Engineer: This site on Cmr5, a CRISPR type III-B protein from Halomonas, mixes greasy helical surfaces with charged side chains and exposed backbone. How does a 65-residue minibinder cover the former while satisfying the latter?

Target: MSSSSGRSLRLVEQRRAEFALQRLQEALAESENSQYQHTQLKSYLRRLPAMIQMNGFGQAMAFYFAKRTNYAAYGVIYKLLEDWLCGDGAVYAGQAVTPGLHPAEPVLLQALMSQDQHHYRRATAETQAMLAWAKKFAEALIVKDDVEEAR

Starting binder: MSNSPNGLKRRSRLIVQLVLKTVKEFAKKHGGDEEKMKEFYKELIKKFDEWSEIESDEDLEKLLQ

In silico complex, binder last:
Amino acid sequence: MSSSSGRSLRLVEQRRAEFALQRLQEALAESENSQYQHTQLKSYLRRLPAMIQMNGFGQAMAFYFAKRTNYAAYGVIYKLLEDWLCGDGAVYAGQAVTPGLHPAEPVLLQALMSQDQHHYRRATAETQAMLAWAKKFAEALIVKDDVEEAR
Amino acid sequence: MSNSPNGLKRRSRLIVQLVLKTVKEFAKKHGGDEEKMKEFYKELIKKFDEWSEIESDEDLEKLLQ
Repeated sequence: MSSSSGRSLRLVEQRRAEFALQRLQEALAESENSQYQHTQLKSYLRRLPAMIQMNGFGQAMAFYFAKRTNYAAYGVIYKLLEDWLCGDGAVYAGQAVTPGLHPAEPVLLQALMSQDQHHYRRATAETQAMLAWAKKFAEALIVKDDVEEAR
Repeated sequence: MSNSPNGLKRRSRLIVQLVLKTVKEFAKKHGGDEEKMKEFYKELIKKFDEWSEIESDEDLEKLLQ
């Protein structure tokens, strides 16, 4: 028989994967939007784990939030993580986030500044776990990626 | 001084604080005007780059006041 711990971990991974896939599919369906392209979304997902390691989760999120005006794909990724981390039962549960693919107020940045380091460590770990799925789905769904210029 | 209760290193905390302060100031001035908010966020990118070039955490902190 499988242990309840092992089953629970598989369910959490399944929920992360489902959320990542849904958000990427919604973002790709929006791709007629002139604010970003599919390759930008894939490129920015590939870069984010390293940026978190080098600059920290909070600074990486601040960068993605700030860049969203010129390159909306940064905002889409920030919002995916904001919704995941601030949702019911999540690390930063109890925050009022807006629906949609694009951030309005920087709720995630506000939450990570106001919570303790235990929450911050959990949010960082949870983000890396989510990004593993988001990167895999971006690789699978966005076939073109041979132009290496970041735009 | 390198750590804060929320777990961010001092420099990262200062950068996030600067972003939040700037967003709040622009929202007070231009809240509800979508086109001005778009222009503001373009300027925020420039400010972020400028903050990233400041080597001294003390100088960076002076921008918060």

Analyst: The structures and binding effects here are all computed, and none is an experimental finding. The binder starts with its opening loop and first helix against target Q59, L109 and M113, and its second helix along target A62 to N70. Each step is compared with the baseline, the best design so far.

Engineer: What would you anticipate from N6L+I15L+Q17N+F48W in the binder?

Analyst: A predicted decline. In the baseline, binder N6 and Q17 meet target M113, I15 meets target Q59, and F48 rests on target A62 and F63. The variant has no reliable placement, so contacts cannot single out a cause.

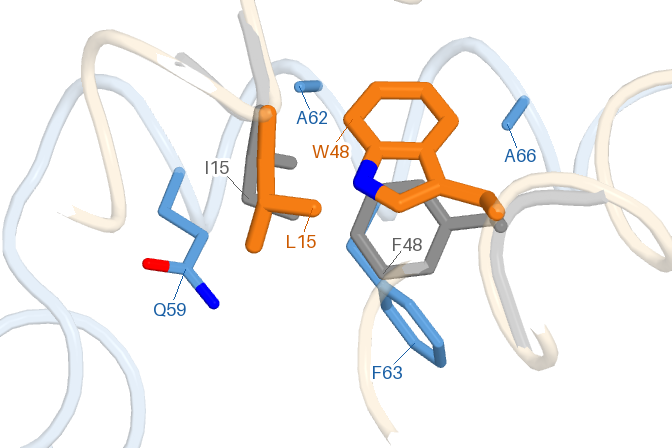
F48W and I15L are overlaid on the earlier pose, with old side chains gray, new ones orange, and target Q59, A62, F63 and A66 blue. Only one of the repeated predictions is pictured each time, with dashes for its possible hydrogen bonds; only those that persist from model to model count as bonds in the text.

Engineer: Judge S12E+Y41D+F48M: does binding drop?

Analyst: No, predicted binding climbs sharply, and this becomes the baseline. In the first helix, S12 hydrogen-bonds to target N55 and Q59, whereas E12 bonds to target Y120 and the backbone of F57 and G58. Backbone amides are natural partners for a carboxylate. In the second helix, D41 trades tyrosine's packing for a salt bridge with target R68 and a hydrogen bond to T69, while M48 still covers target A62 and F63. Both acids plausibly help, but their shares cannot be separated.

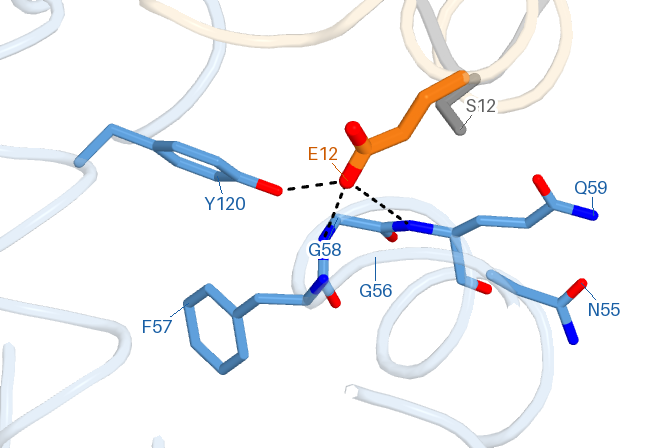
S12E is shown with target N55 through Q59 and Y120.

Engineer: Does L20E favour or disfavour binding?

Analyst: It strongly disfavours predicted binding. L20, in the first helix, lies against target P106 and L109, and the variant finds no dependable pose. Burying a charge against those nonpolar residues is the likely cost.

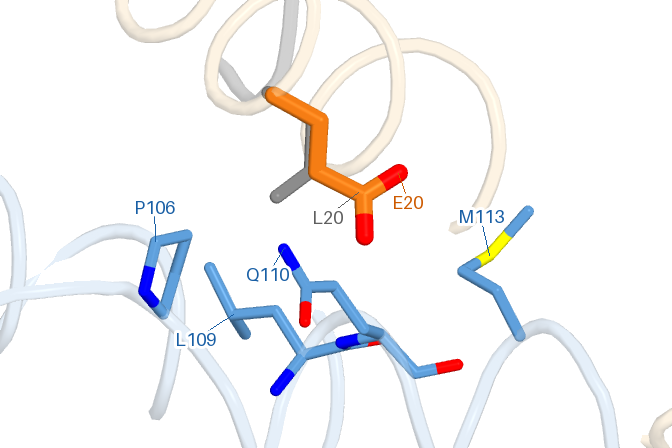
L20E is shown with target P106, L109, Q110 and M113.

Engineer: What would you expect from E12Y?

Analyst: A large predicted decline, with no trustworthy pose. A bulky ring probably cannot replace the carboxylate's hydrogen bonds to the target backbone at F57 and G58.

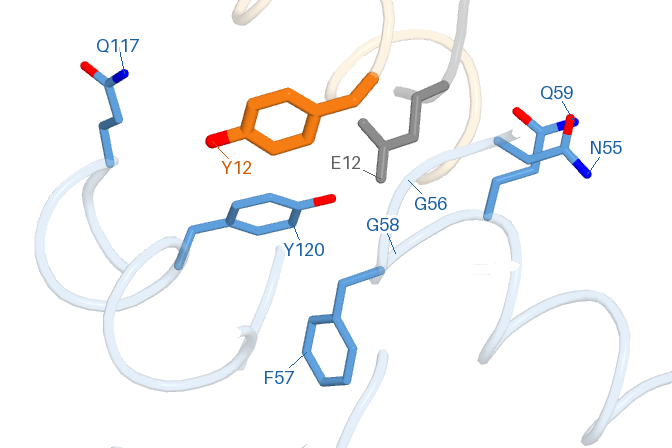
E12Y is shown with target N55 through Q59, Q117 and Y120.

Engineer: Does binding drop with R13Q+Q17E+L20M+V23P?

Analyst: Yes, it is predicted to drop. Q13 and E17 still touch target M113, and M20 keeps target P106 and L109, but P23 loses valine's contact with target F65. Binder D41 also loses its salt bridge. Proline may distort the first helix, though this step does not isolate it.

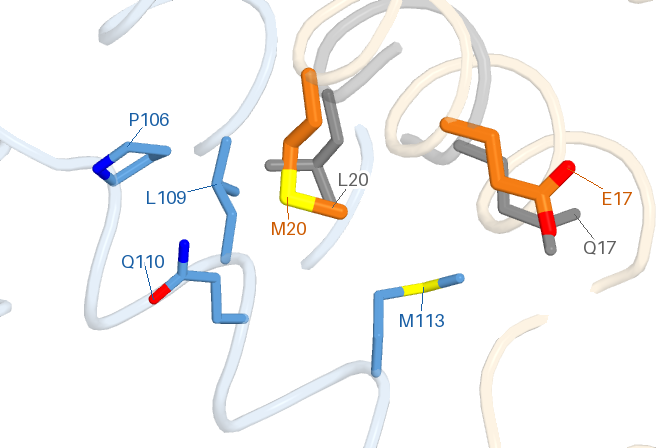
L20M and Q17E appear beside target P106, L109, Q110 and M113.

Engineer: Comment on N6L alone: favourable or not?

Analyst: It disfavours modelled binding. Leucine in this loop still touches target M113 but cannot make asparagine's hydrogen bond to its backbone, and binder L8 slips off target L112. Either loss could contribute.

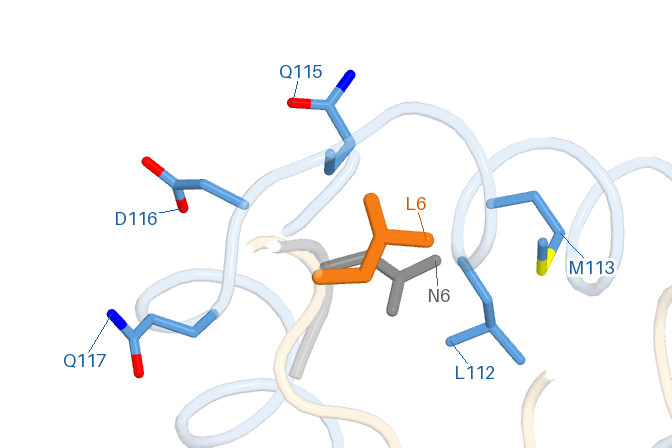
N6L is shown with target L112, M113 and Q115 through Q117.

Engineer: What outcome would you anticipate for D33S?

Analyst: A predicted improvement, so it joins the baseline. Neither residue at this loop position makes lasting contact with the target, so the contacts leave the gain unexplained.

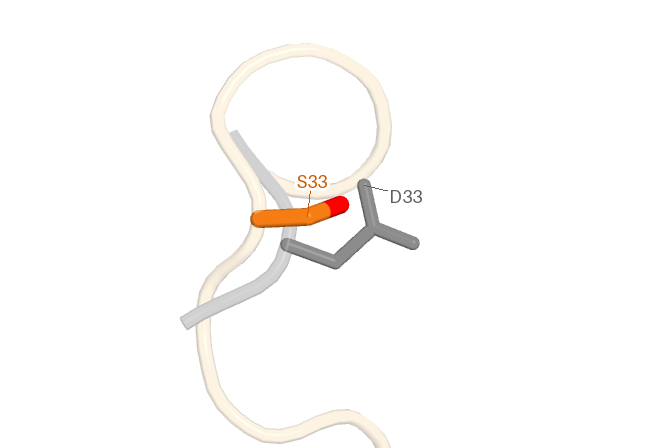
D33S is shown with no target residue near enough to draw.

Engineer: Judge N6Q+D41E+L44F+M48I: does binding fall?

Analyst: Yes, steeply in the prediction. Q6 leaves target M113 for Q115, giving up the backbone hydrogen bond. E41 stays on target T69 but lacks the salt bridge to R68. F44 keeps target A66, and I48 shifts from target A62 toward A66. Lengthening polar side chains may spoil their geometry, but any of these changes could be responsible.

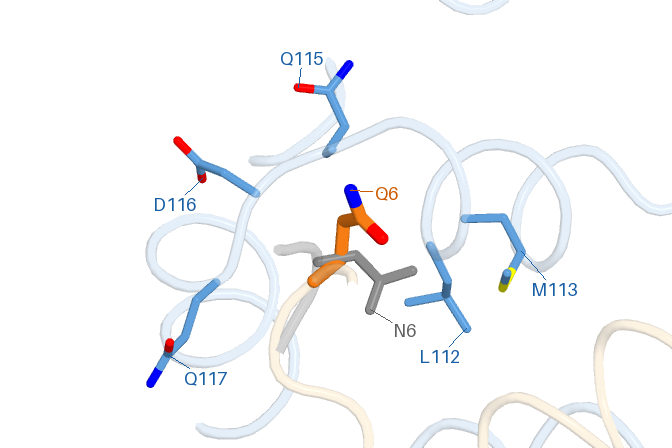
N6Q appears beside target L112, M113 and Q115 through Q117.

Engineer: Does N6T+V16I+I45A+S52V help or hinder binding?

Analyst: It favours predicted binding, and all four changes carry forward. I16 adds target L112 to valine's contacts with G58, L109 and M113. In the second helix, V52 reaches target F63 where serine has no stable partner, and A45 keeps target K67 while releasing Y71. T6 only grazes the target, so asparagine's hydrogen bond is dispensable in this combination. The added nonpolar packing may outweigh the losses.

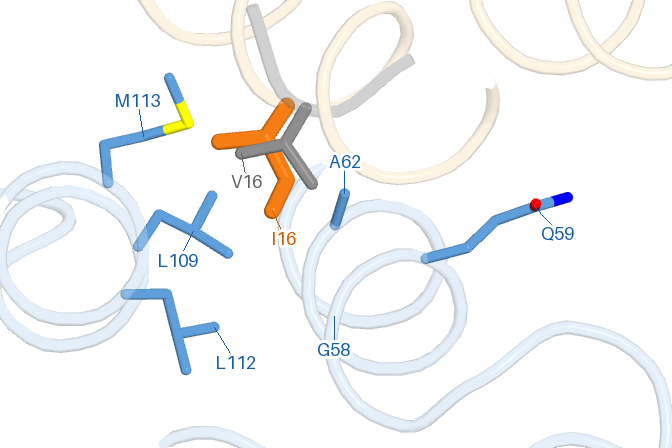
V16I is shown with target G58, Q59, A62, L109, L112 and M113.

Engineer: What would you expect of T6D+L8F+R11L+V52L?

Analyst: A decline in computed binding. F8 adds target M113 to Y120, L52 stays on target F63, and binder positions 6 and 11 remain marginal. However, binder P5 loses its backbone hydrogen bond with target Q117, and I16 loses target L112. The loop may be displaced, though no single change can be blamed.

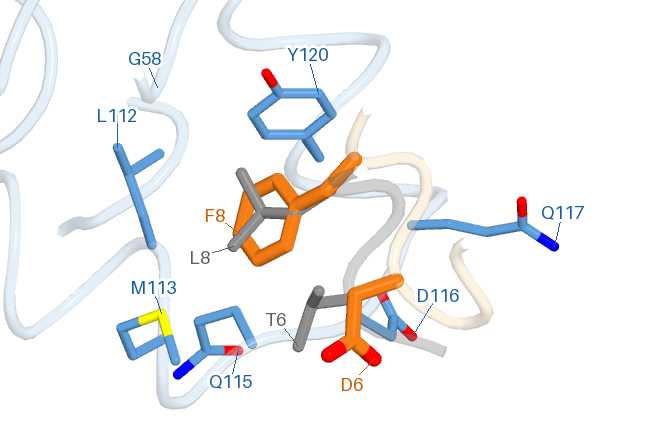
L8F and T6D appear with target residues including L112, M113, Q117 and Y120.

Engineer: Does binding drop with P5A+E12D+L20F?

Analyst: Yes, predicted binding drops. A5 preserves the backbone bond to target Q117, and F20 moves from target P106 toward M113. D12 touches target Q59 but makes none of glutamate's hydrogen bonds. That suggests reach matters as well as charge, although the other changes may share the cost.

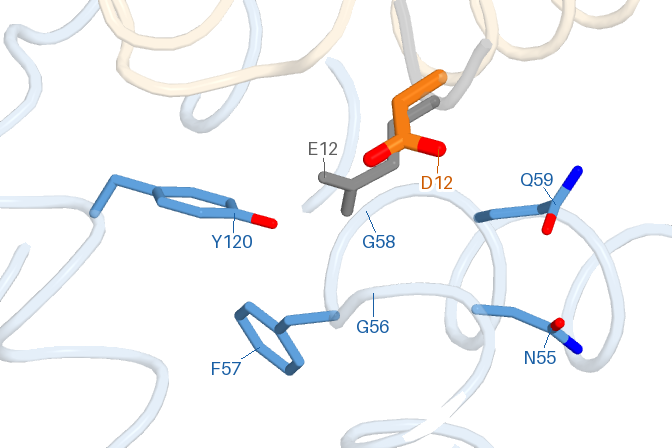
E12D is shown with target N55 through Q59 and Y120.

Engineer: Is P5S+L8M+R13Y+I16F favourable or unfavourable?

Analyst: Unfavourable, by prediction. Each new residue keeps its predecessor's partners, but binder E12 loses its bond to the backbone of target Q59, L20 loses target P106, and V19 swaps target F65 for A62. The aromatic rings may nudge the first helix aside.

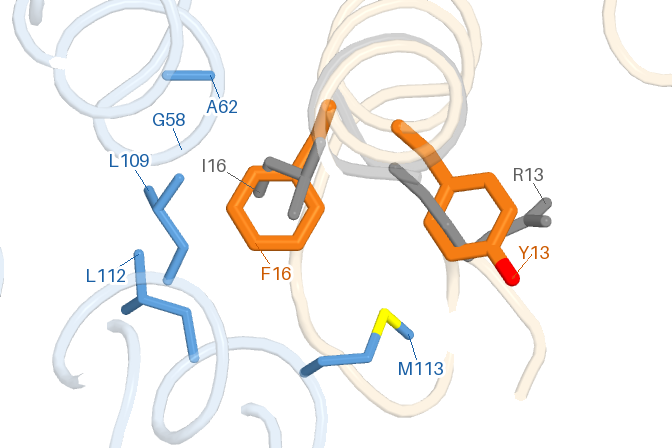
I16F and R13Y appear beside target G58, A62, L109, L112 and M113.

Engineer: What would you anticipate from E12L+L20T+V23F+M48T?

Analyst: A large predicted decline, with no credible placement. Leucine cannot form E12's side-chain hydrogen bonds, and threonines offer less nonpolar surface where L20 meets target L109 and M48 meets target F63. V23 only skims the target in the baseline. Several losses probably combine.

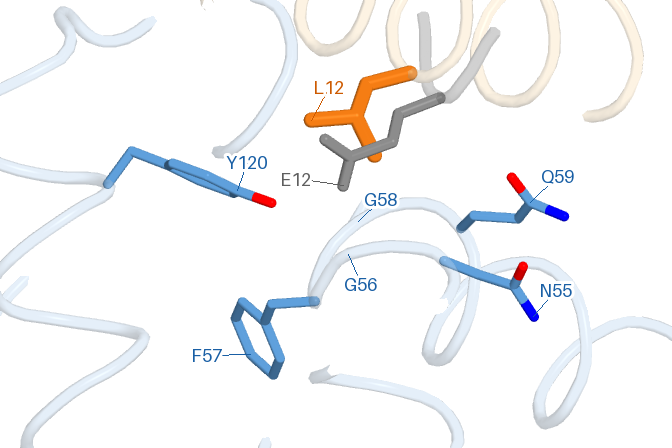
E12L is overlaid on the earlier pose beside target N55 through Q59 and Y120.

Engineer: Judge P5R+V19Y+D41W+A45S: does binding drop?

Analyst: Yes, predicted binding drops heavily, and the pose is uncertain. In the baseline, these positions meet target Q117, F65, R68 and K67, respectively. Tryptophan cannot keep D41's salt bridge, and tyrosine may crowd the space V19 fills, but both explanations are inferences.

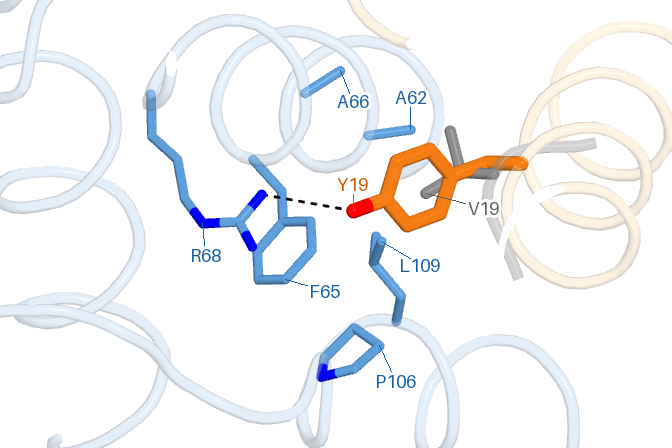
V19Y is shown with target A62, F65, A66, R68, P106 and L109.

Engineer: Does S4N+Q17E+K24E favour or disfavour binding?

Analyst: It is predicted to do neither, so the baseline stays. N4 loses a faint contact with target D116, E17 still rests on target M113, and binder position 24 has no lasting partner either way. These positions seem tolerant of such polar swaps.

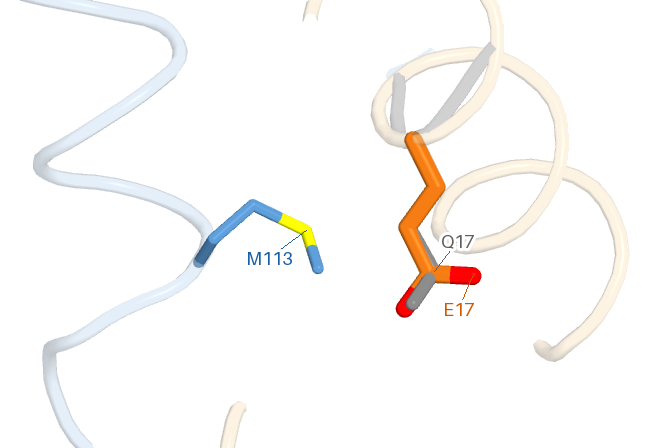
Q17E is shown beside target M113.

Engineer: What would you expect from K9S?

Analyst: Essentially no change in predicted binding, and it is not kept. The loop lysine only brushes target M54, N55 and G56, so serine probably gives up little by losing them.

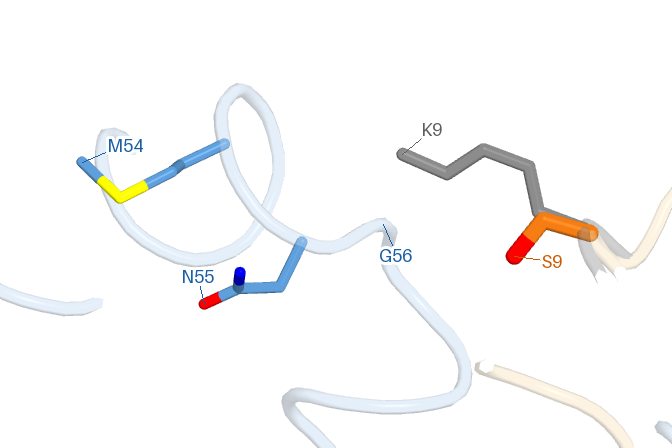
K9S appears beside target M54, N55 and G56.

Engineer: Which design comes out best overall?

Analyst: The one carrying N6T+S12E+V16I+D33S+Y41D+I45A+F48M+S52V. It is predicted to bind far better than the start, with a confidently modelled interface.

Its sequence: MSNSPTGLKRRERLIIQLVLKTVKEFAKKHGGSEEKMKEFDKELAKKMDEWVEIESDEDLEKLLQ

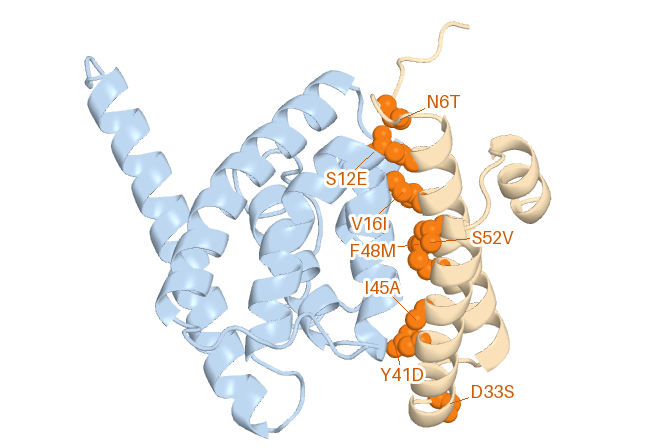
The final complex shows the target in pale blue and the binder in pale orange, with changed side chains as orange spheres.

Engineer: So what does this target want from a binder?

Analyst: The predictions favour glutamate at binder position 12, long enough to hydrogen-bond to target Y120 and the backbone of F57 through Q59. Further along that helix they favour aliphatic side chains: I16 and L20 on the target patch of P106, L109, L112 and M113, and V19 on target F65.

On the second helix, the favoured design places L44, M48 and V52 over target A62, F63, F65 and A66, with D41 and D49 forming salt bridges to target R68 and K67. In the opening loop, L8 covers target Y120 and the backbone of P5 bonds to target Q117.

The clearest things to avoid are tyrosine at binder position 12 and an acid at 20, followed by leucine at 6. Shortening E12, replacing D41, or adding proline or aromatic bulk to the first helix also looks unfavourable, although that evidence comes only from combined changes.